The target is an SRPBCC family protein from Actinomycetota, possibly a single domain of it: MSEPIMSHSESIEIDASRETVWALVSDMERYGEWSSENTGGYWRKNDEGVPGTGKVGDEFVGINRRGEQEWKALVEITEREENRSFAFVTGGTALNFVHWRYDLETDDERTTLTESWALMNLSPPMIEHGETEVQARAANARESITATLQGMKAAAES

The starting design is a 91-residue minibinder: GESLEDIMEKISELKRQLIQKAFSDEDDDEFTFKEKEKLFIELWKEIQKVVKNVKKNGKDKSKLMKFIRRIFKELRKKFGDDDVFADLFSN

This is the structural model for those sequences.
């Protein structure tokens, strides 16, 4: 499937160097500090038998919560260009549910951070509950992107 | 085959194999883990074929959705806490 079912992206201007912003973007274990749903997570062992460090192909298990519900989501890193881009796919490349990416642009002292989300395949809950569930998850994703960008901006500028 | 019934039979067989593998696997060594993952990915690909049929086939939509929901219920019950398969059961 080459075209997403839906997608969204949002940008924010951060008064910090791209290296400072990159340190936040590339540290998935800290995503719980600004995500509305993610509470943290862990790297699975990679091909070298040690926890991943965010190289392409490494897999991270996010631990998420909404109210009393808690669930895990596996992502596979699909792109890492130091200080420029970091991307991963929910379900890994084999299941290919949701593409997430961060892109960094800079003019020396400021960084434009863009977070993008693209729904590639329906997950079981979306299949079971239909369009209402798809729209609800899209709304949650947009809200999460806004919160994450604002949180990373605050952290990077402090 | 490519008939819908052939796909549904393959899904049922892959589900059976996956559940059988889970019962016989007391150790989470790398080979056994990868075998379960491979079966799960194959199962998911077949499920996607049924989902595409639901979109196209108005006559059998209710029957296909009941089949899909039953498969998801069984998988969720067995593998809902497994971090390899968590994405299928997320929220």
């Amino acid at each position: 499937m080459s075209e997403p079912i839906m997608s969204h992206s949002e940008s924010i201007e951060i008064d910090a160097s791209r290296e400072t912003v990159w340190a936040l973007v590339s540290d998935m274990e800290r995503y719980g500090e600004w995500s509305s749903e993610n509470t943290g997570g862990y790297w699975r062992k990679n091909d070298e038998g040690v926890p991943g460090t965010g190289k392409v192909g490494d897999e991270f298990v996010g631990i998420n919560r909404r109210g009393e519900q808690e669930w895990k989501a596996l992502v596979e890193i699909t792109e890492r260009e130091e200080n420029r881009s970091f991307a991963f796919v929910t379900g890994g490349t084999a299941l290919n549910f949701v593409h997430w990416r961060y892109d960094l642009e800079t003019d020396d002292e400021r960084t434009t951070l863009t977070e993008s989300w693209a729904l590639m395949n329906l997950s079981p809950p979306m299949i079971e509950h239909g369009e209402t569930e798809v729209q609800a998850r899209a709304a949650n994703a947009r809200e999460s992107i806004t919160a994450t960008l604002q949180g990373m901006k605050a952290a990077a500028e402090s | 085959g490519e008939s819908l019934e052939d796909i549904m039979e393959k899904i049922s067989e892959l589900k059976r194999q996956l559940i059988q593998k889970a019962f016989s696997d007391e150790d989470d060594d790398e080979f056994t883990f990868k075998e379960k993952e491979k079966l799960f990915i194959e199962l998911w690909k077949e499920i996607q074929k049924v989902v595409k049929n639901v979109k196209k086939n108005g006559k059998d939509k209710s029957k296909l959705m009941k089949f899909i929901r039953r498969i998801f219920k069984e998988l969720r019950k067995k593998f809902g806490d497994d971090d390899v398969f968590a994405d299928l059961f997320s929220n």

The site spans the target's strands, loops and helices. The binder's second helix rests on a greasy patch formed by target A94, L95, F97, P124 and I127, while its third helix reaches I127 and the acidic E128. Its fourth helix and tail lie near target A73, F97 and R137.

All structures and binding outcomes here are computer predictions, not measurements. Each trial changes the binder and is compared with the parent sequence, meaning the best design so far.

Q: What does R76E do in the third helix?

A: Predicted binding is weaker. Binder R76 forms a salt bridge with target E128, whereas the variant has no reliable docking position. Swapping the positive charge for a negative one probably turns attraction into repulsion.

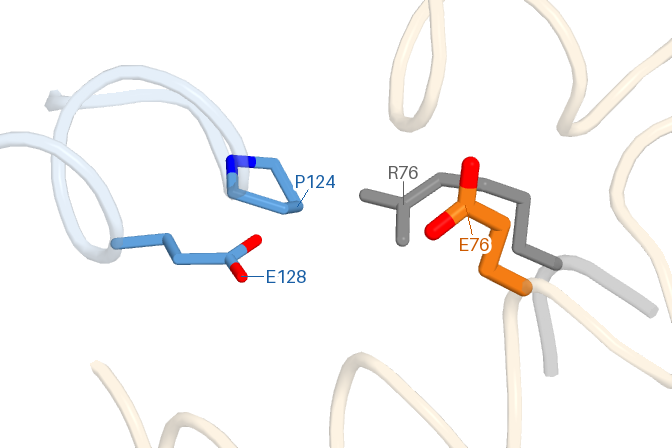
R76E near target P124 and E128, with the old side chain in gray, the new one in orange and target residues in blue. Here and below, any dashes link polar atoms that lie close in one sampled model; the discussion ignores those that don't recur across predictions.

Q: How does I68F + D83E fare?

A: Predicted binding is essentially unchanged. In the third helix, F68 leans on target I127, which I68 only grazes. In the fourth, D83 just brushes target K72, while the longer E83 reaches Y42, R44 and V61, with a hydrogen bond to Y42 and a salt bridge to R44. Binder R69 loses its hydrogen bond to target E128, however, so gains and losses may cancel.

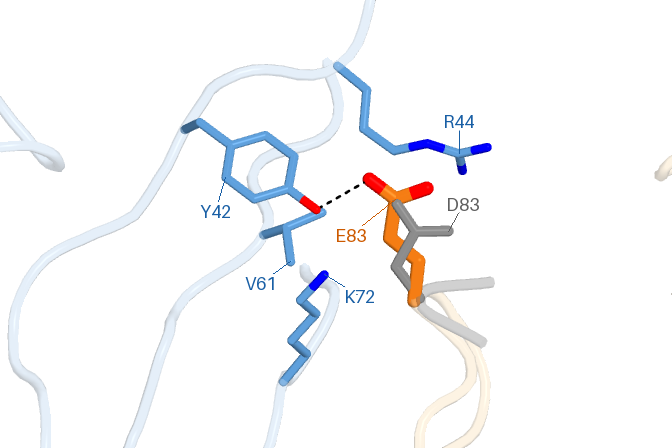
D83E with target Y42, R44, V61 and K72.

Q: What about F72M, in the third helix?

A: It is predicted to bind much more tightly, and becomes the parent sequence. F72 touches target P124, I127 and E128, and M72 keeps P124 and E128 as the binder shifts position. Binder K45, Q48 and R76 now rest against target A94, N121 and E128 respectively, though L88 leaves target F97. A flexible methionine may let the helices settle better than a rigid ring does.

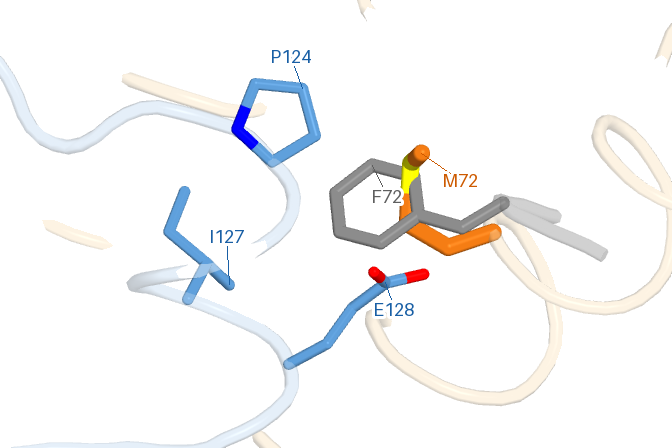
F72M with target P124, I127 and E128.

Q: What happens with M65E, earlier in that helix?

A: The variant ranks far lower. M65 only skims target I127, and E65 has no lasting contact. So small a loss hardly explains the drop, although a charge may be unwelcome beside this hydrophobic patch.

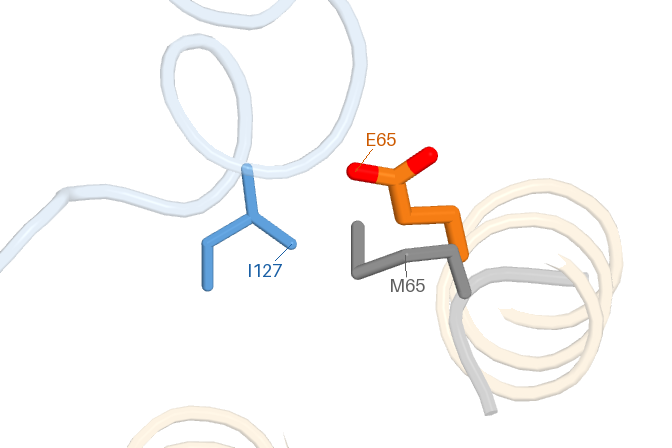
M65E beside target I127.

Q: And N91Q, at the binder's very end?

A: It ranks about level with the parent sequence. N91 touches target A73 and makes a backbone hydrogen bond to R137. The longer Q91 keeps both, adding contact with target T90 and F97 and a backbone hydrogen bond to S123. Meanwhile, binder Q48 leaves target N121.

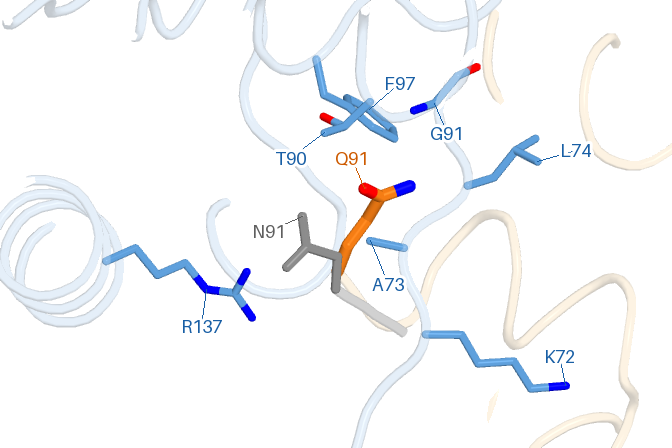
N91Q among target A73, T90, F97 and R137.

Q: How does I41F + S90W turn out?

A: Predicted binding is greatly reduced. In the parent sequence, second-helix I41 nestles against target A94 and L95, and S90 in the tail hydrogen-bonds to the backbone of target K72. With both enlarged, no dependable bound arrangement emerges. Either ring could be too bulky.

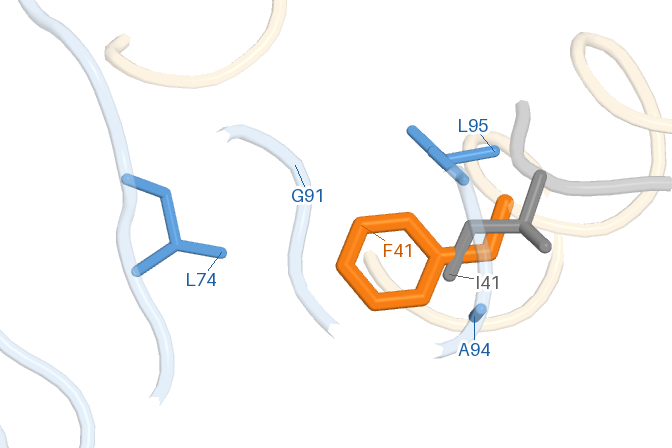
I41F near target L74, A94 and L95.

Q: What is the effect of F89L, in the fourth helix?

A: It is predicted to bind much more weakly. F89 lies against target L95 and P124, while the smaller leucine only grazes P124 and P125. Binder D87 also loses its salt bridge to target K72, and F33 leaves target R44. The ring's broad surface may help seat this end of the binder.

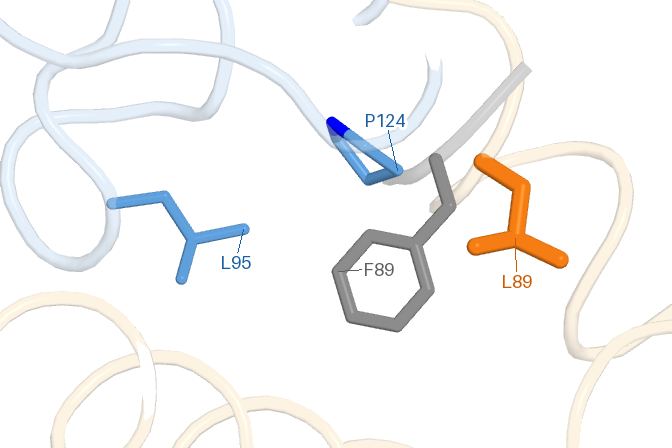
F89L with target L95 and P124.

Q: What about L88F, next door?

A: Predicted binding is much weaker. Both side chains touch target L95, but with F88, binder I41 loses L95, and D83 and D87 lose their salt bridges to target K72. The larger ring seems to displace its neighbours.

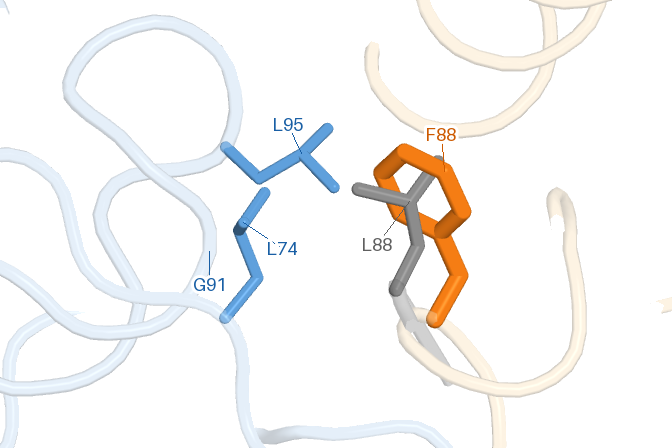
L88F near target L74, G91 and L95.

Q: Where does D83N + N91Q land?

A: It ranks far lower. D83 has a salt bridge to target K72 in this parent sequence, and neutral N83 finds no stable partner. Q91 slips from target A73 and only brushes P125 and R137, while binder D87 loses target R44 and V61. Since N91Q alone makes little difference, the missing charge at 83 is the likelier cause.

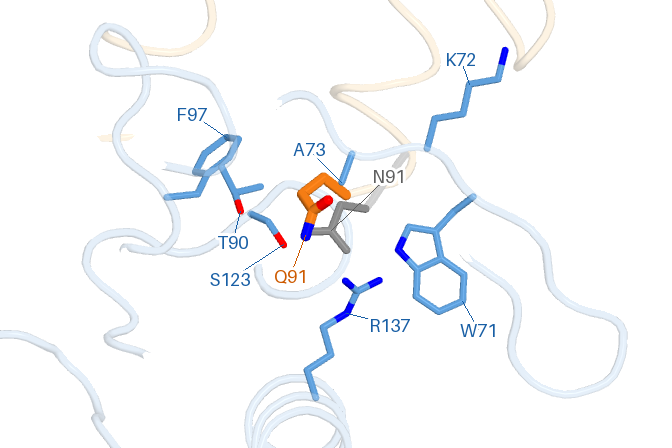
N91Q with target A73, T90, F97, S123 and R137.

Q: What does R69K do in the third helix?

A: Predicted binding is sharply reduced, although the charge is preserved. R69 hydrogen-bonds to the backbone of target E128, while K69 merely lies against that residue. Arginine's reach and multiple hydrogen-bond donors may matter, though I68F + D83E loses this bond without a net cost.

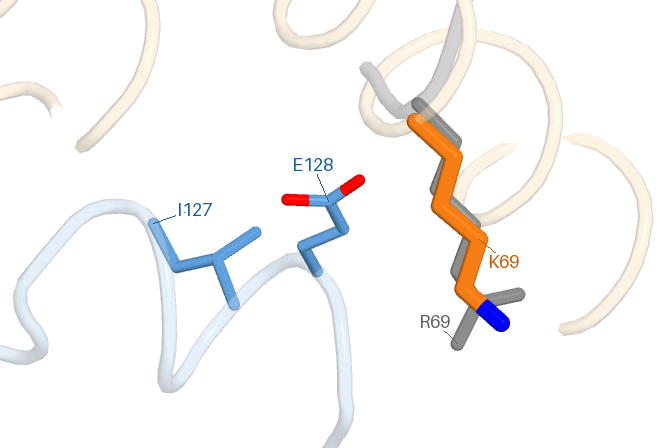
R69K beside target I127 and E128.

Q: How about W44Y + D87Y?

A: The pair is predicted to bind more weakly. Second-helix W44 covers target L95, F97, P124 and I127; tyrosine gives up I127 but hydrogen-bonds to the backbone of L122. Fourth-helix D87 has salt bridges to target R44 and K72 and a backbone hydrogen bond with L74. Y87 still touches those residues and hydrogen-bonds to R44, but cannot pair charges. Either change could be responsible.

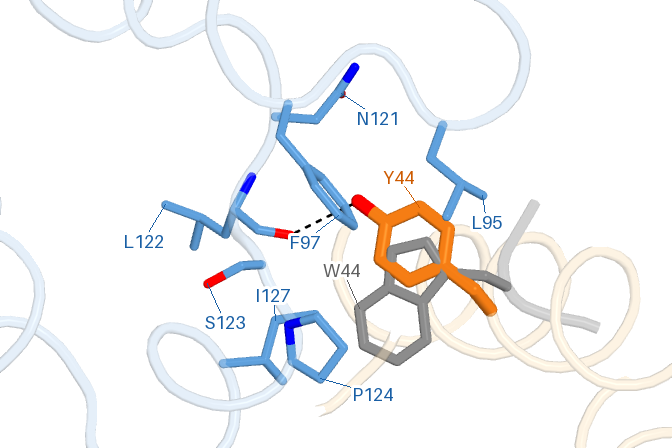
W44Y with target L95, F97, L122, P124 and I127.

Q: What comes of K45Q + N91Q?

A: Predicted binding is stronger, and this becomes the parent sequence. In the second helix, K45 simply rests on target A94, whereas Q45 hydrogen-bonds to its backbone. Q91 keeps target A73 and R137 and adds T90 and S123. Because N91Q alone leaves the ranking about the same, the gain probably comes from Q45, alone or together with Q91. A neutral amide plausibly suits this greasy loop better than a charge.

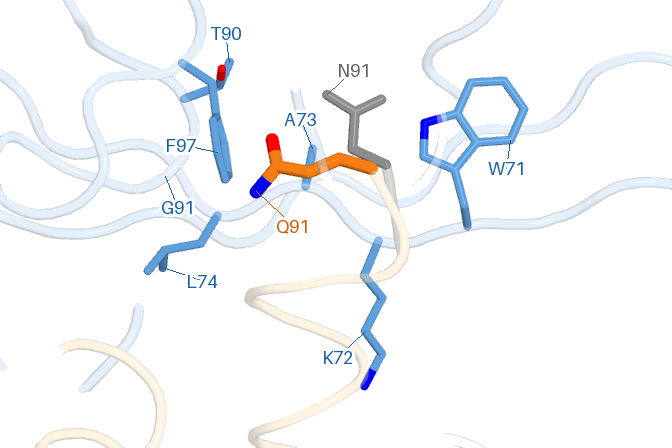
N91Q among target W71, K72, A73, T90 and F97.

Q: What about D82P, in the loop before the fourth helix?

A: It ranks far lower. Neither residue has a lasting target contact, yet the binder shifts: F33 leaves target R44 and I41 leaves A94, while M72 gains P124. Proline restricts the backbone, which may alter how the helices are presented.

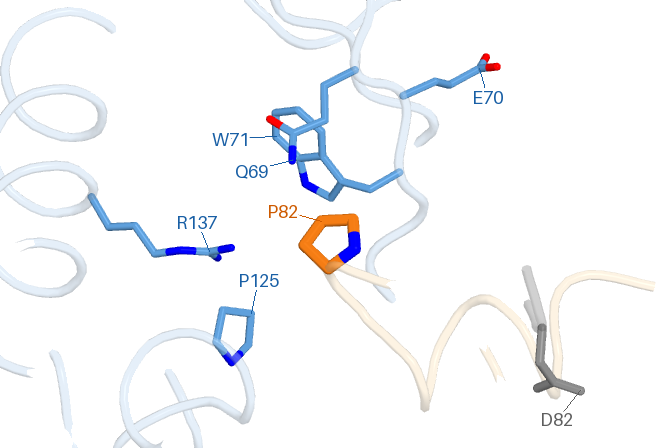
D82P with target Q69, E70, W71, P125 and R137, the old binder overlaid on the new pose.

Q: How does E37Q + I41W fare in the second helix?

A: Predicted binding is much weaker, and no trustworthy complex emerges. E37 sits near the like-charged target E59, but also forms a salt bridge to target R44, which glutamine cannot make. Tryptophan may also crowd target A94 and L95, where I41 fits. Both trials with a ring at 41 do poorly, though neither tests it alone.

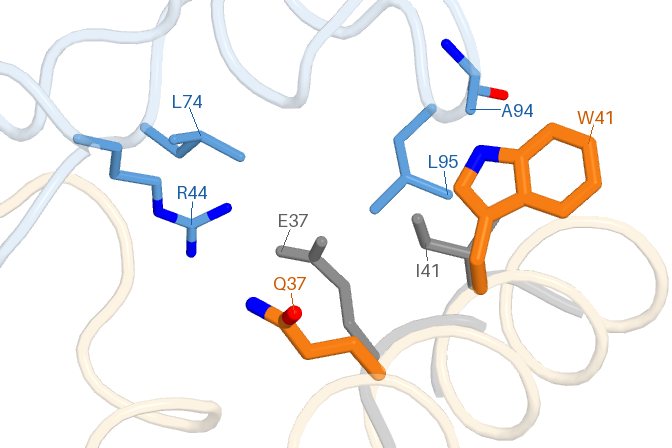
E37Q + I41W near target R44, L74, A94 and L95, the variant overlaid on the earlier design's pose.

Q: And D87Y + Q91L?

A: This variant is predicted to bind far more weakly. Y87 touches target V61 and K72 but lacks the aspartate's salt bridges and its backbone bond with L74. L91 gains target F97 and keeps the bond to R137, but loses the one to S123. Binder F33, I41 and R69 lose contacts too. Both trials containing D87Y hint that an acid is preferred there, without isolating it.

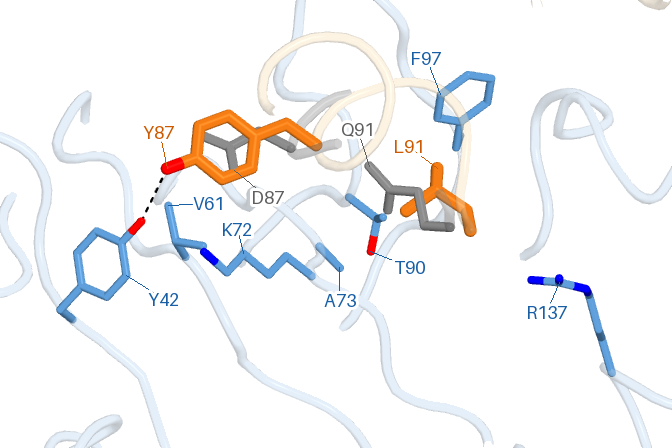
D87Y + Q91L with target V61, K72, A73, T90, F97 and R137.

Q: What happens with F89T?

A: Predicted binding is reduced. Threonine touches target P124 just as phenylalanine does, but binder I41 loses target L95. As with F89L, a smaller side chain may give the surrounding hydrophobic cluster less support.

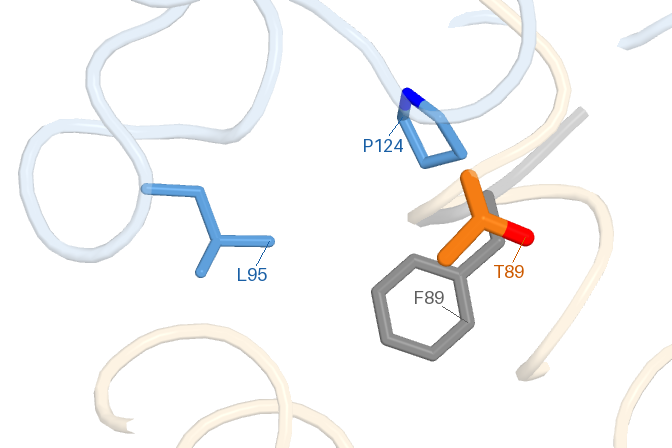
F89T beside target L95 and P124.

Q: What does D87E + S90T do?

A: The ranking hardly moves. E87 keeps the links to target R44, V61 and L74, trading the K72 salt bridge for a hydrogen bond to Y42. S90 rests on target W71, while T90 hydrogen-bonds to the backbone of K72. Binder D83 loses its K72 salt bridge too, so that bond appears dispensable in this setting.

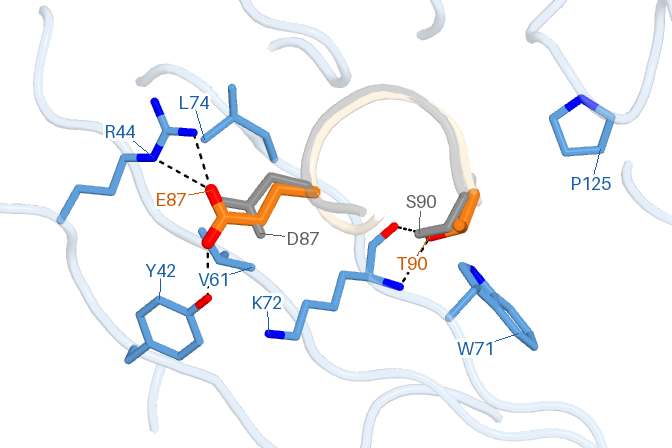
D87E + S90T with target Y42, R44, V61, W71, K72 and L74.

Q: How does E37D + D87E turn out?

A: It ranks far lower. D37 retains the salt bridge to target R44 and stays near E59, but E87 now only grazes target K72 and L74, losing D87's salt bridges. Binder R69 loses its bond to target E128, and L88 leaves L95. Since E87 is tolerated alongside S90T, the shorter acid at 37 or the combination may be responsible.

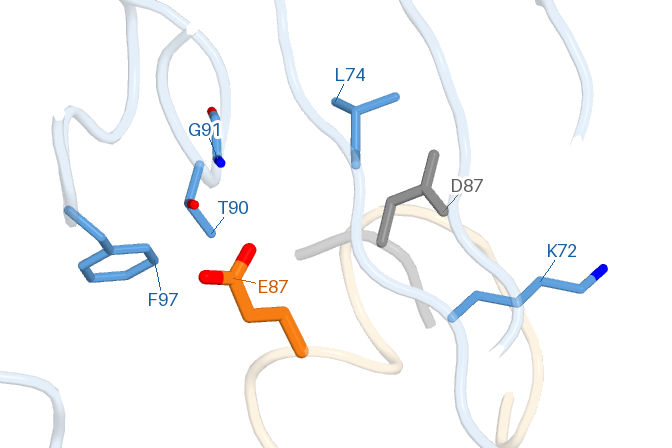
D87E near target K72, L74, T90 and F97, the old binder overlaid on the new pose.

The best design overall carries K45Q + F72M + N91Q. It is predicted to bind much more tightly than the starting design, with a confidently modelled interface: GESLEDIMEKISELKRQLIQKAFSDEDDDEFTFKEKEKLFIELWQEIQKVVKNVKKNGKDKSKLMKFIRRIMKELRKKFGDDDVFADLFSQ

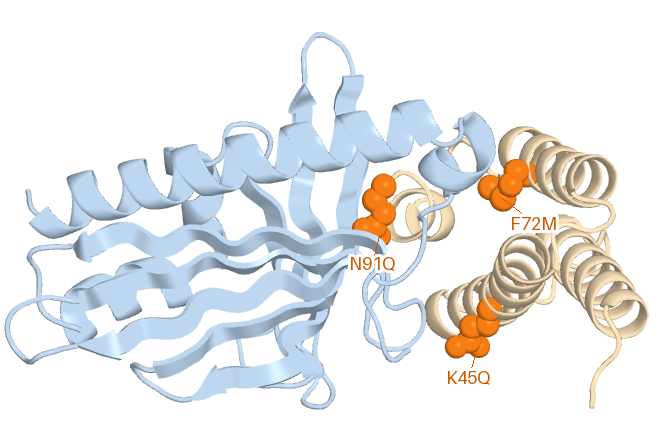
The final complex, with the target in pale blue, the binder in pale orange and side chains that differ from the start as orange spheres.

The predictions favor a closely fitted hydrophobic centre. Binder I41, W44, V51, L88 and F89 cover target A94, L95, F97, P124 and I127. Size appears to matter in both directions, with leucine preferred to phenylalanine at 88, and phenylalanine preferred to smaller residues at 89. Flexible methionine at 72, beside target E128, gives the largest predicted gain.

Around that centre, the predictions favor matched polar partners. Binder R69 and R76 face target E128, while the acids E37, D83 and D87 face target R44 or K72. Glutamines at 45 and 48 hydrogen-bond to the backbone of target A94 and L95, and the tail accepts either asparagine or glutamine at 91, beside target R137.

The predictions argue against glutamate at binder positions 65 or 76, lysine at 69 and proline at 82. On the less certain evidence of paired changes, they also discourage large rings at 41, removing the charge at 83 or 87, and shortening or neutralizing E37.